Target, a phage head-tail adapter protein from Bacillota (possibly a single domain of it): MPFINANGYHNKSVAYSIWHMFCIEDIVVHTLILGDEQVFFAENFKQKIGSPIITTGNELVKNEIRDFSNTLDISALYEYCTAVKTSIDKLLSELEYSDLKRKIAPESRQNLIESGCVSTDENAVWLVDYWCGKDVKGLIKMPFSRHLIMHTDASIRIKNKFR

Starting binder, a nanobody (VHH): QVQLVESGGGSVQPGESLRLSCQASGRSVSELLMAWYRQAPGKQRELVARIYRGGDTVYGDSAWGRFTISRDNTRNTVYLQMTSLNVEDTAVYYCNGIDYRSSITHRPDRYWGRGTQVTVSS

The site mixes acidic and hydrophobic side chains. The binder's CDR2 lies against target Glu37 and Phe41, while its CDR3 covers target Leu34 to Glu37 and a patch around Leu91 and Leu95. Binder Tyr37, Leu47 and Arg50 meet target Glu114. Numbering is sequential along each chain and follows no antibody scheme. All structures and outcomes here are computed, and none has been measured. Each candidate is built from, and compared with, the best design so far, called the template.

The first candidate combines R50Q, R53K and R101V. Binder Arg50 and Arg53 form salt bridges with target Glu114 and Glu37, respectively, while binder Arg101 has no stable partner. Predicted binding is weaker. The candidate cannot be placed reliably on the target, so disruption of the salt bridges is only a plausible explanation.

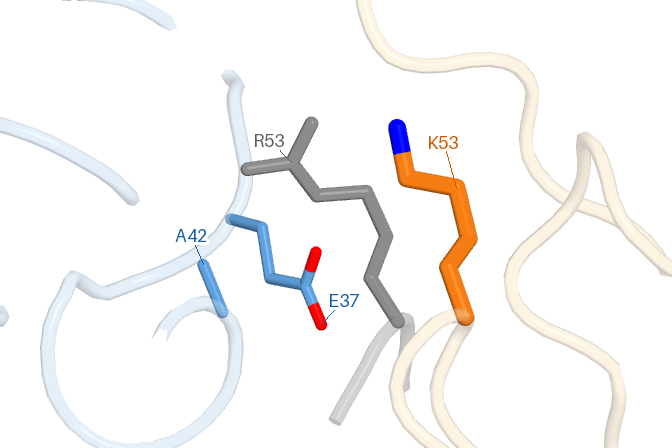
R53K near target Glu37 and Ala42, with the old side chain gray, the new one orange and target residues blue. The close-ups each come from a single predicted structure, whose polar contacts are dashed; a bond that most other predictions lack is treated as absent in the text.

S102G and T105R alter CDR3, where Ser102 grazes target Leu34, Asp36 and Lys90, and Thr105 just reaches target Asp99. The pair is predicted to strengthen binding greatly and enters the template. Binder Gly102 makes a backbone hydrogen bond to target Lys90. Binder Arg105 forms salt bridges with target Glu96 and Asp99 and hydrogen-bonds to the backbone of target Glu94. Both charge pairing and backbone freedom may contribute.

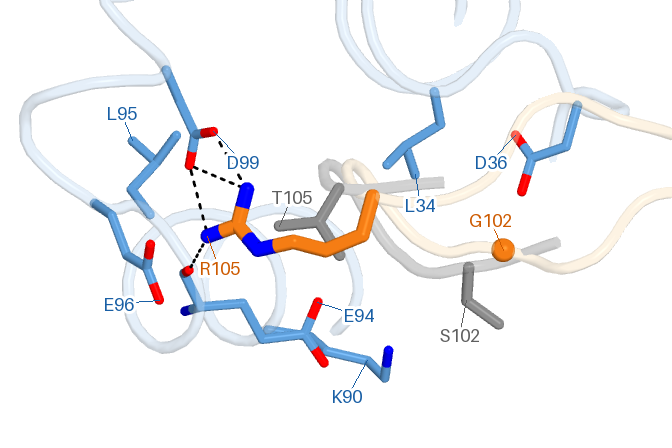
T105R and S102G with target Leu34, Asp36, Lys90, Glu94, Glu96 and Asp99.

Next come Y52W, R53P and G55R. Binder Tyr52 rests against target Glu37 and Phe41, binder Arg53 holds that glutamate through side chain and backbone, and binder Gly55 has no lasting contact. This is a far poorer predicted binder, with no dependable placement. Proline removes both a positive charge and a backbone NH, which could release target Glu37, although the other mutations may share the blame.

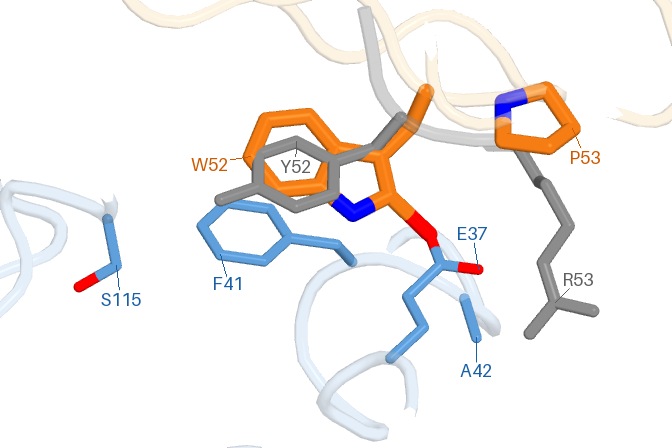
Y52W and R53P with target Glu37, Phe41, Ala42 and Ser115.

Another candidate carries G54Q, H106L and R107Y. Of the original residues, only Gly54 meets the target, lightly, around Phe41 and Ala42. The combination is computed to be unfavorable. Binder Gln54 leans on target Ala42, while the other new side chains find no partner. The CDR2 loop may prefer glycine, but the contacts offer no clear cause.

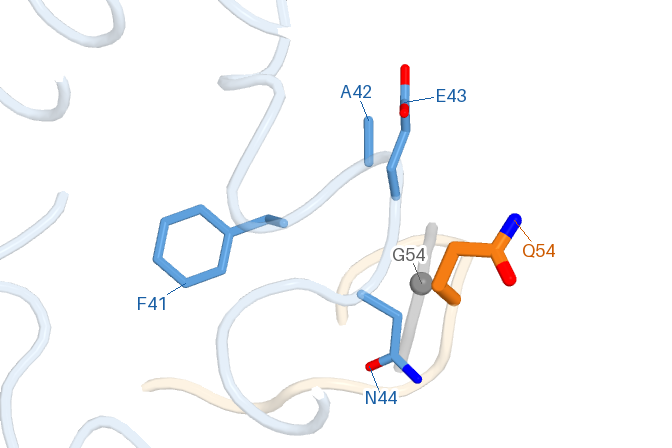
G54Q beside target Phe41, Ala42, Glu43 and Asn44.

G55S adds a small side chain at a binder position with no consistent target contact. Predicted binding is essentially unchanged, and the template keeps glycine. Binder Ser55 also stays clear of the target, which may explain the tolerance. Elsewhere, binder Gly102 gains a backbone hydrogen bond to target Asp36, without evident benefit.

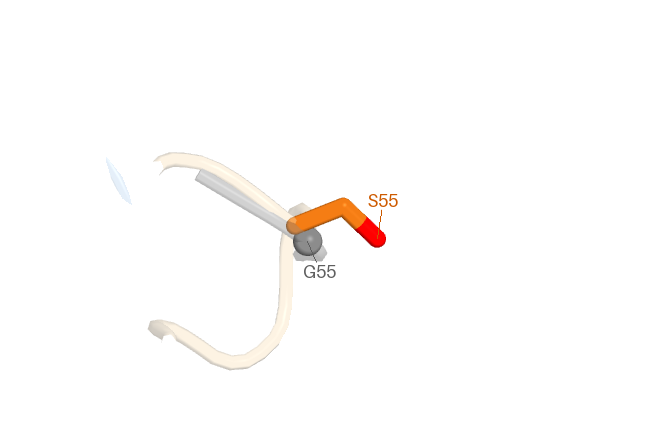
G55S, with no target residue near enough to draw.

Y100G removes a CDR3 ring that lies against target Gly35, Asp36 and Glu37. Predicted binding is much stronger, and the mutation is carried forward. Binder Gly100 only brushes the target loop, and Gly102 gains a backbone hydrogen bond to target Asp36, although binder Arg105 loses its packing against target Glu96. Removing the ring may let CDR3 settle better against the acidic loop.

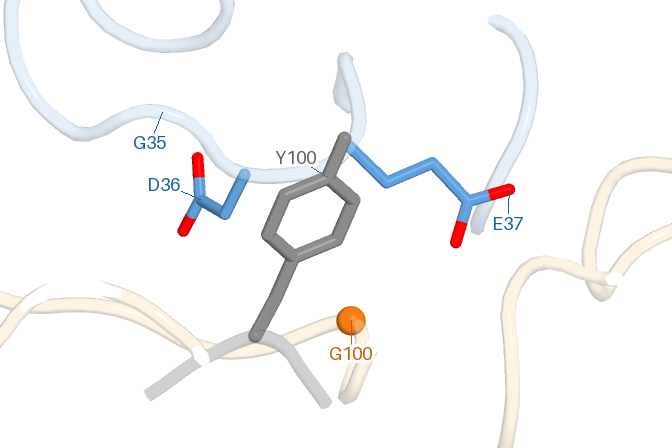
Y100G beside target Gly35, Asp36 and Glu37.

L33G, G102T and P108L all border that loop. Binder Leu33 touches target Glu37, binder Gly102 bonds to target Asp36, and binder Pro108 covers target Gly35 and Asp36. The set is predicted to weaken binding. Binder Thr102 and Leu108 keep the earlier contacts, and Gly33 gains a backbone hydrogen bond to target Glu37, but binder Ile104 leaves target Leu95. That loss, or the loss of proline's rigidity, may outweigh the gains.

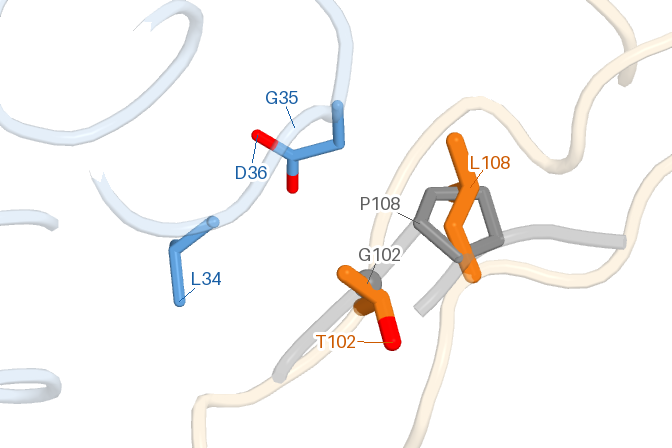
P108L and G102T with target Leu34, Gly35 and Asp36.

The following candidate introduces L32M, D56P and I98T. Binder Asp56 sits against target Phe41 and Lys46, whereas binder Leu32 and Ile98 lack regular partners. It is a better predicted binder and becomes the template. Binder Pro56 keeps the same neighbors, Met32 stays off the interface, and Thr98 skims target Gly35. Binder Arg50 gains a hydrogen bond to target Asn111. Proline may stiffen CDR2 and suit the target's aromatic ring better than a carboxylate does, but its effect is not isolated.

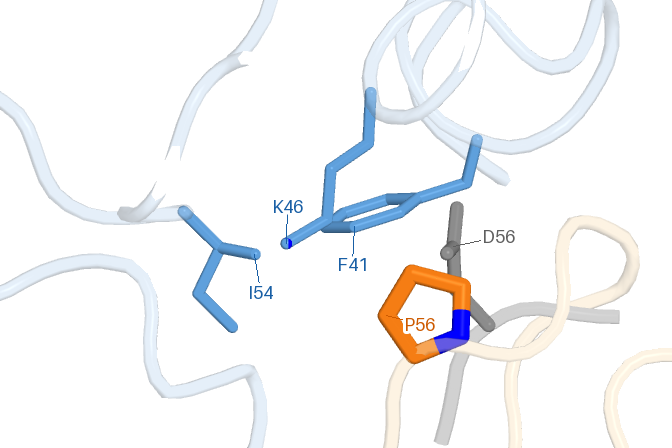
D56P with target Phe41, Lys46 and Ile54.

G54Y and I104R affect separate loops. Binder Gly54 shares a backbone-to-backbone hydrogen bond with target Phe41, and binder Ile104 nestles among target Leu91, Glu94, Leu95, Asp99 and Arg102. The pair is computed to be strongly unfavorable, and no trustworthy bound arrangement emerges. Arginine probably fits badly between leucines and another arginine, and tyrosine may obstruct the close backbone approach.

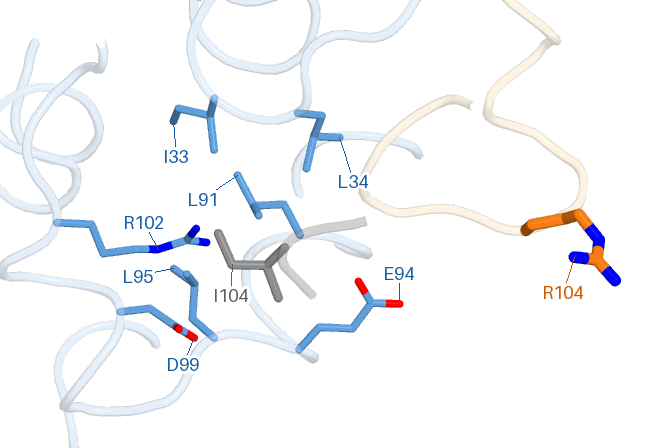
I104R, overlaid on the template's pose, with target Leu34, Leu91, Glu94, Leu95, Asp99 and Arg102.

Y52P replaces a binder tyrosine that contacts target Glu37, Phe41 and Ser115 and hydrogen-bonds to the Ser115 backbone. The mutation is predicted to weaken binding. Proline retains only target Phe41, while binder Arg50 loses target Asn111 and binder Val58 loses target Gly116. Its small ring appears unable to span the site as tyrosine does, and new polar contacts elsewhere do not compensate.

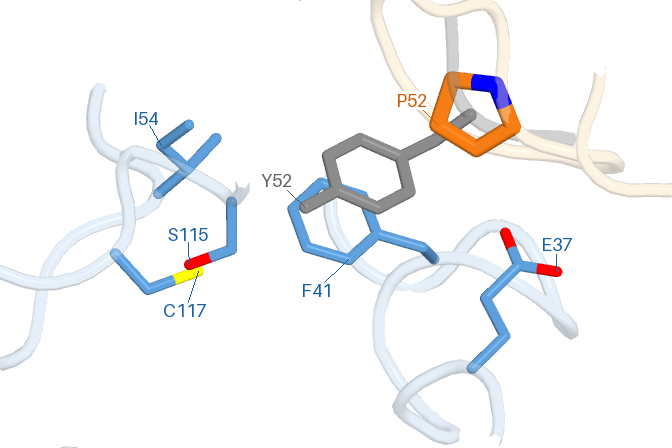
Y52P with target Glu37, Phe41, Ile54, Ser115 and Cys117.

G100Y restores the original tyrosine where binder Gly100 lightly meets target Asp36. Predicted binding is far weaker. The ring again lies on target Asp36 and Glu37, but binder Arg101 loses its salt bridge and hydrogen bond to them, and binder Arg53 loses its backbone bond to target Glu37. Together with Y100G, this suggests that the ring interferes with more valuable polar contacts.

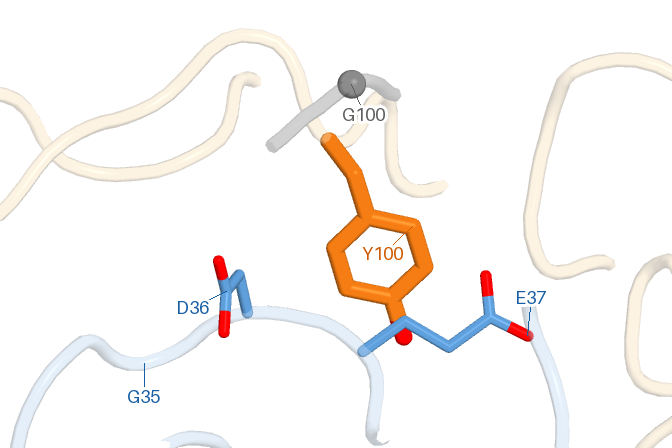
G100Y beside target Gly35, Asp36 and Glu37.

Y52E puts a carboxylate in place of the ring spanning target Glu37, Phe41 and Ser115. The result is a poorer predicted binder. Binder Glu52 keeps only target Phe41, and binder Arg50 loses its bonds to target Asn111 and Glu114. Added negative charge may be unwelcome here, but the similar outcome with proline points to the missing tyrosine.

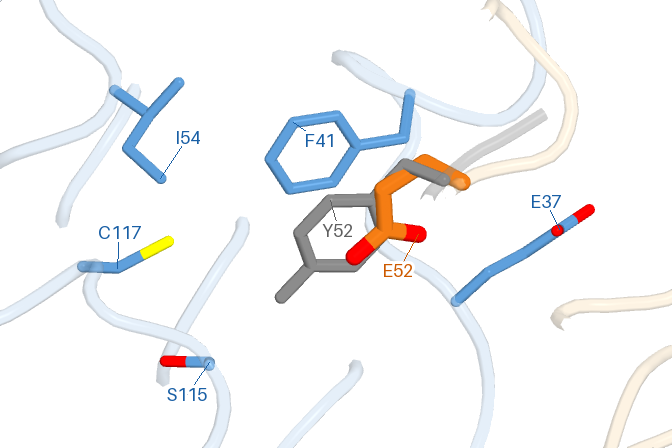
Y52E with target Glu37, Phe41, Ile54, Ser115 and Cys117.

Y52L changes the same tyrosine, alongside R101I. In the template, binder Arg101 forms a salt bridge with target Asp36 and bonds to the backbone of target Glu37. Together the mutations are predicted to weaken binding sharply. Binder Leu52 reaches only target Phe41, and binder Ile101 scarcely meets target Asp36. The drop exceeds those for Y52P and Y52E, which suggests an added cost from losing the arginine.

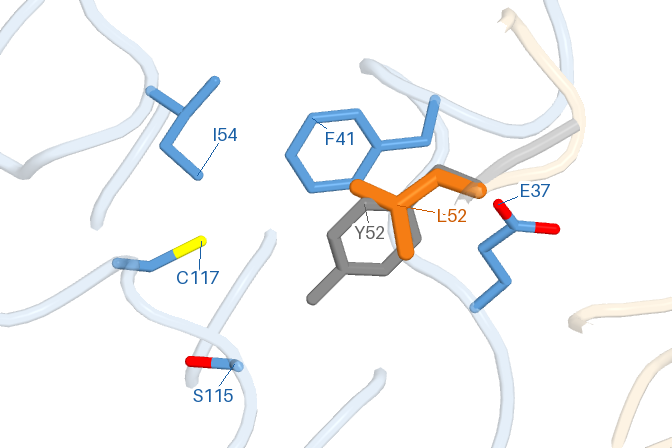
Y52L with target Glu37, Phe41, Ile54, Ser115 and Cys117.

G54D and R105I replace the glycine bonded to the backbone of target Phe41 and the arginine paired with target Glu96 and Asp99. This candidate is computed to be highly unfavorable. Binder Asp54 merely grazes target Ala42, binder Ile105 has no stable contact, and binder Arg50 and Arg53 lose hydrogen bonds. Lost charge pairing and a disturbed CDR2 are both plausible causes.

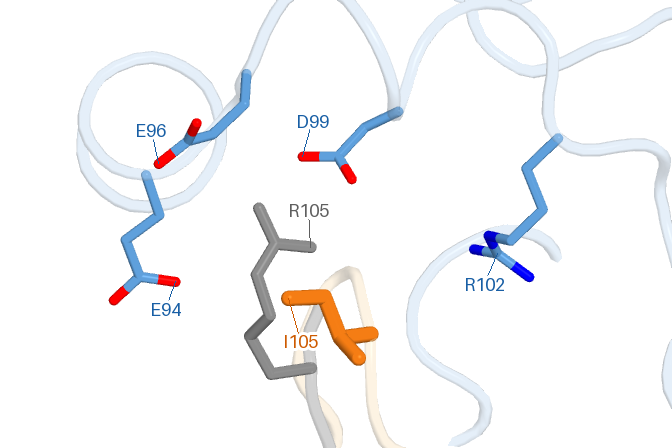
R105I with target Glu94, Glu96, Asp99 and Arg102.

G102Y and S103N change adjacent CDR3 residues. Binder Gly102 bonds through its backbone to target Asp36, and binder Ser103 skims target Leu34 and Glu94. Predicted binding is weaker. Binder Asn103 stays peripheral, while Tyr102 spreads over target His30, Leu34, Asp36 and Lys90, with its backbone bond now going to Lys90. Binder Arg101 and Arg107 lose hydrogen bonds to target Glu37 and Ser108, respectively, so the added bulk may shift the loop.

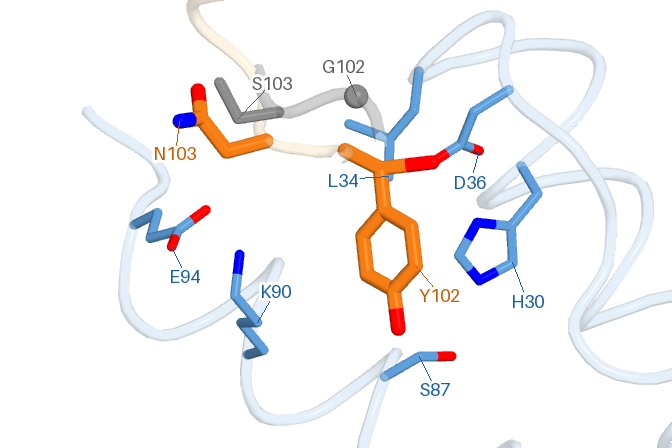
G102Y and S103N with target His30, Leu34, Asp36, Ser87, Lys90 and Glu94.

The best design overall carries L32M, D56P, I98T, Y100G, S102G and T105R. It is a far better predicted binder than the starting nanobody, and its interface is modelled with confidence.

Final sequence: QVQLVESGGGSVQPGESLRLSCQASGRSVSEMLMAWYRQAPGKQRELVARIYRGGPTVYGDSAWGRFTISRDNTRNTVYLQMTSLNVEDTAVYYCNGTDGRGSIRHRPDRYWGRGTQVTVSS

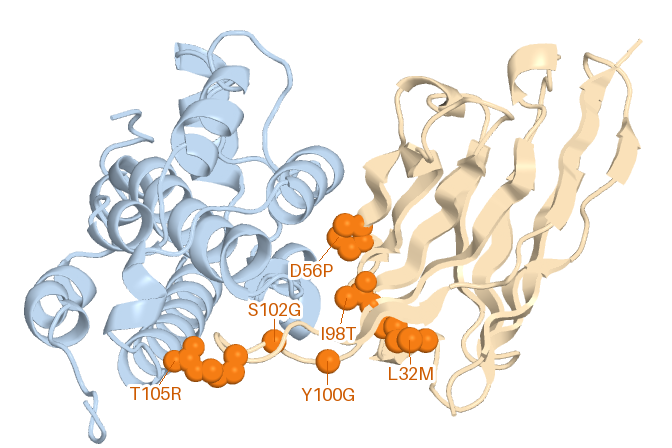
The final complex, with the target pale blue, the binder pale orange and side chains that differ from the start as orange spheres.

The predictions favor a binder that meets this target's acidic residues with arginines: position 50 for target Glu114, 53 for Glu37, 101 for Asp36, and 105 for Glu96 and Asp99. They also favor a hydrophobic side chain, here binder Ile104, against target Leu91 and Leu95, and glycine at binder positions 54 and 102, where the backbone makes the hydrogen bonds. Binder Pro56 and Pro108 supply compact packing, and framework Tyr37 and Leu47 flank target Glu114. These preferences are inferred from modelled contacts and combined mutations.

Single mutations give the clearest evidence. Predicted binding favors tyrosine at binder position 52, where it offers both an aromatic surface and a hydrogen bond, and glycine over tyrosine at 100. The predictions argue against removing the paired arginines, placing a positive charge at 104, or adding bulk at 54, 100 or 102. Beside the target's Gly35 to Glu37 loop, a large side chain can gain contacts of its own while costing its neighbors better ones.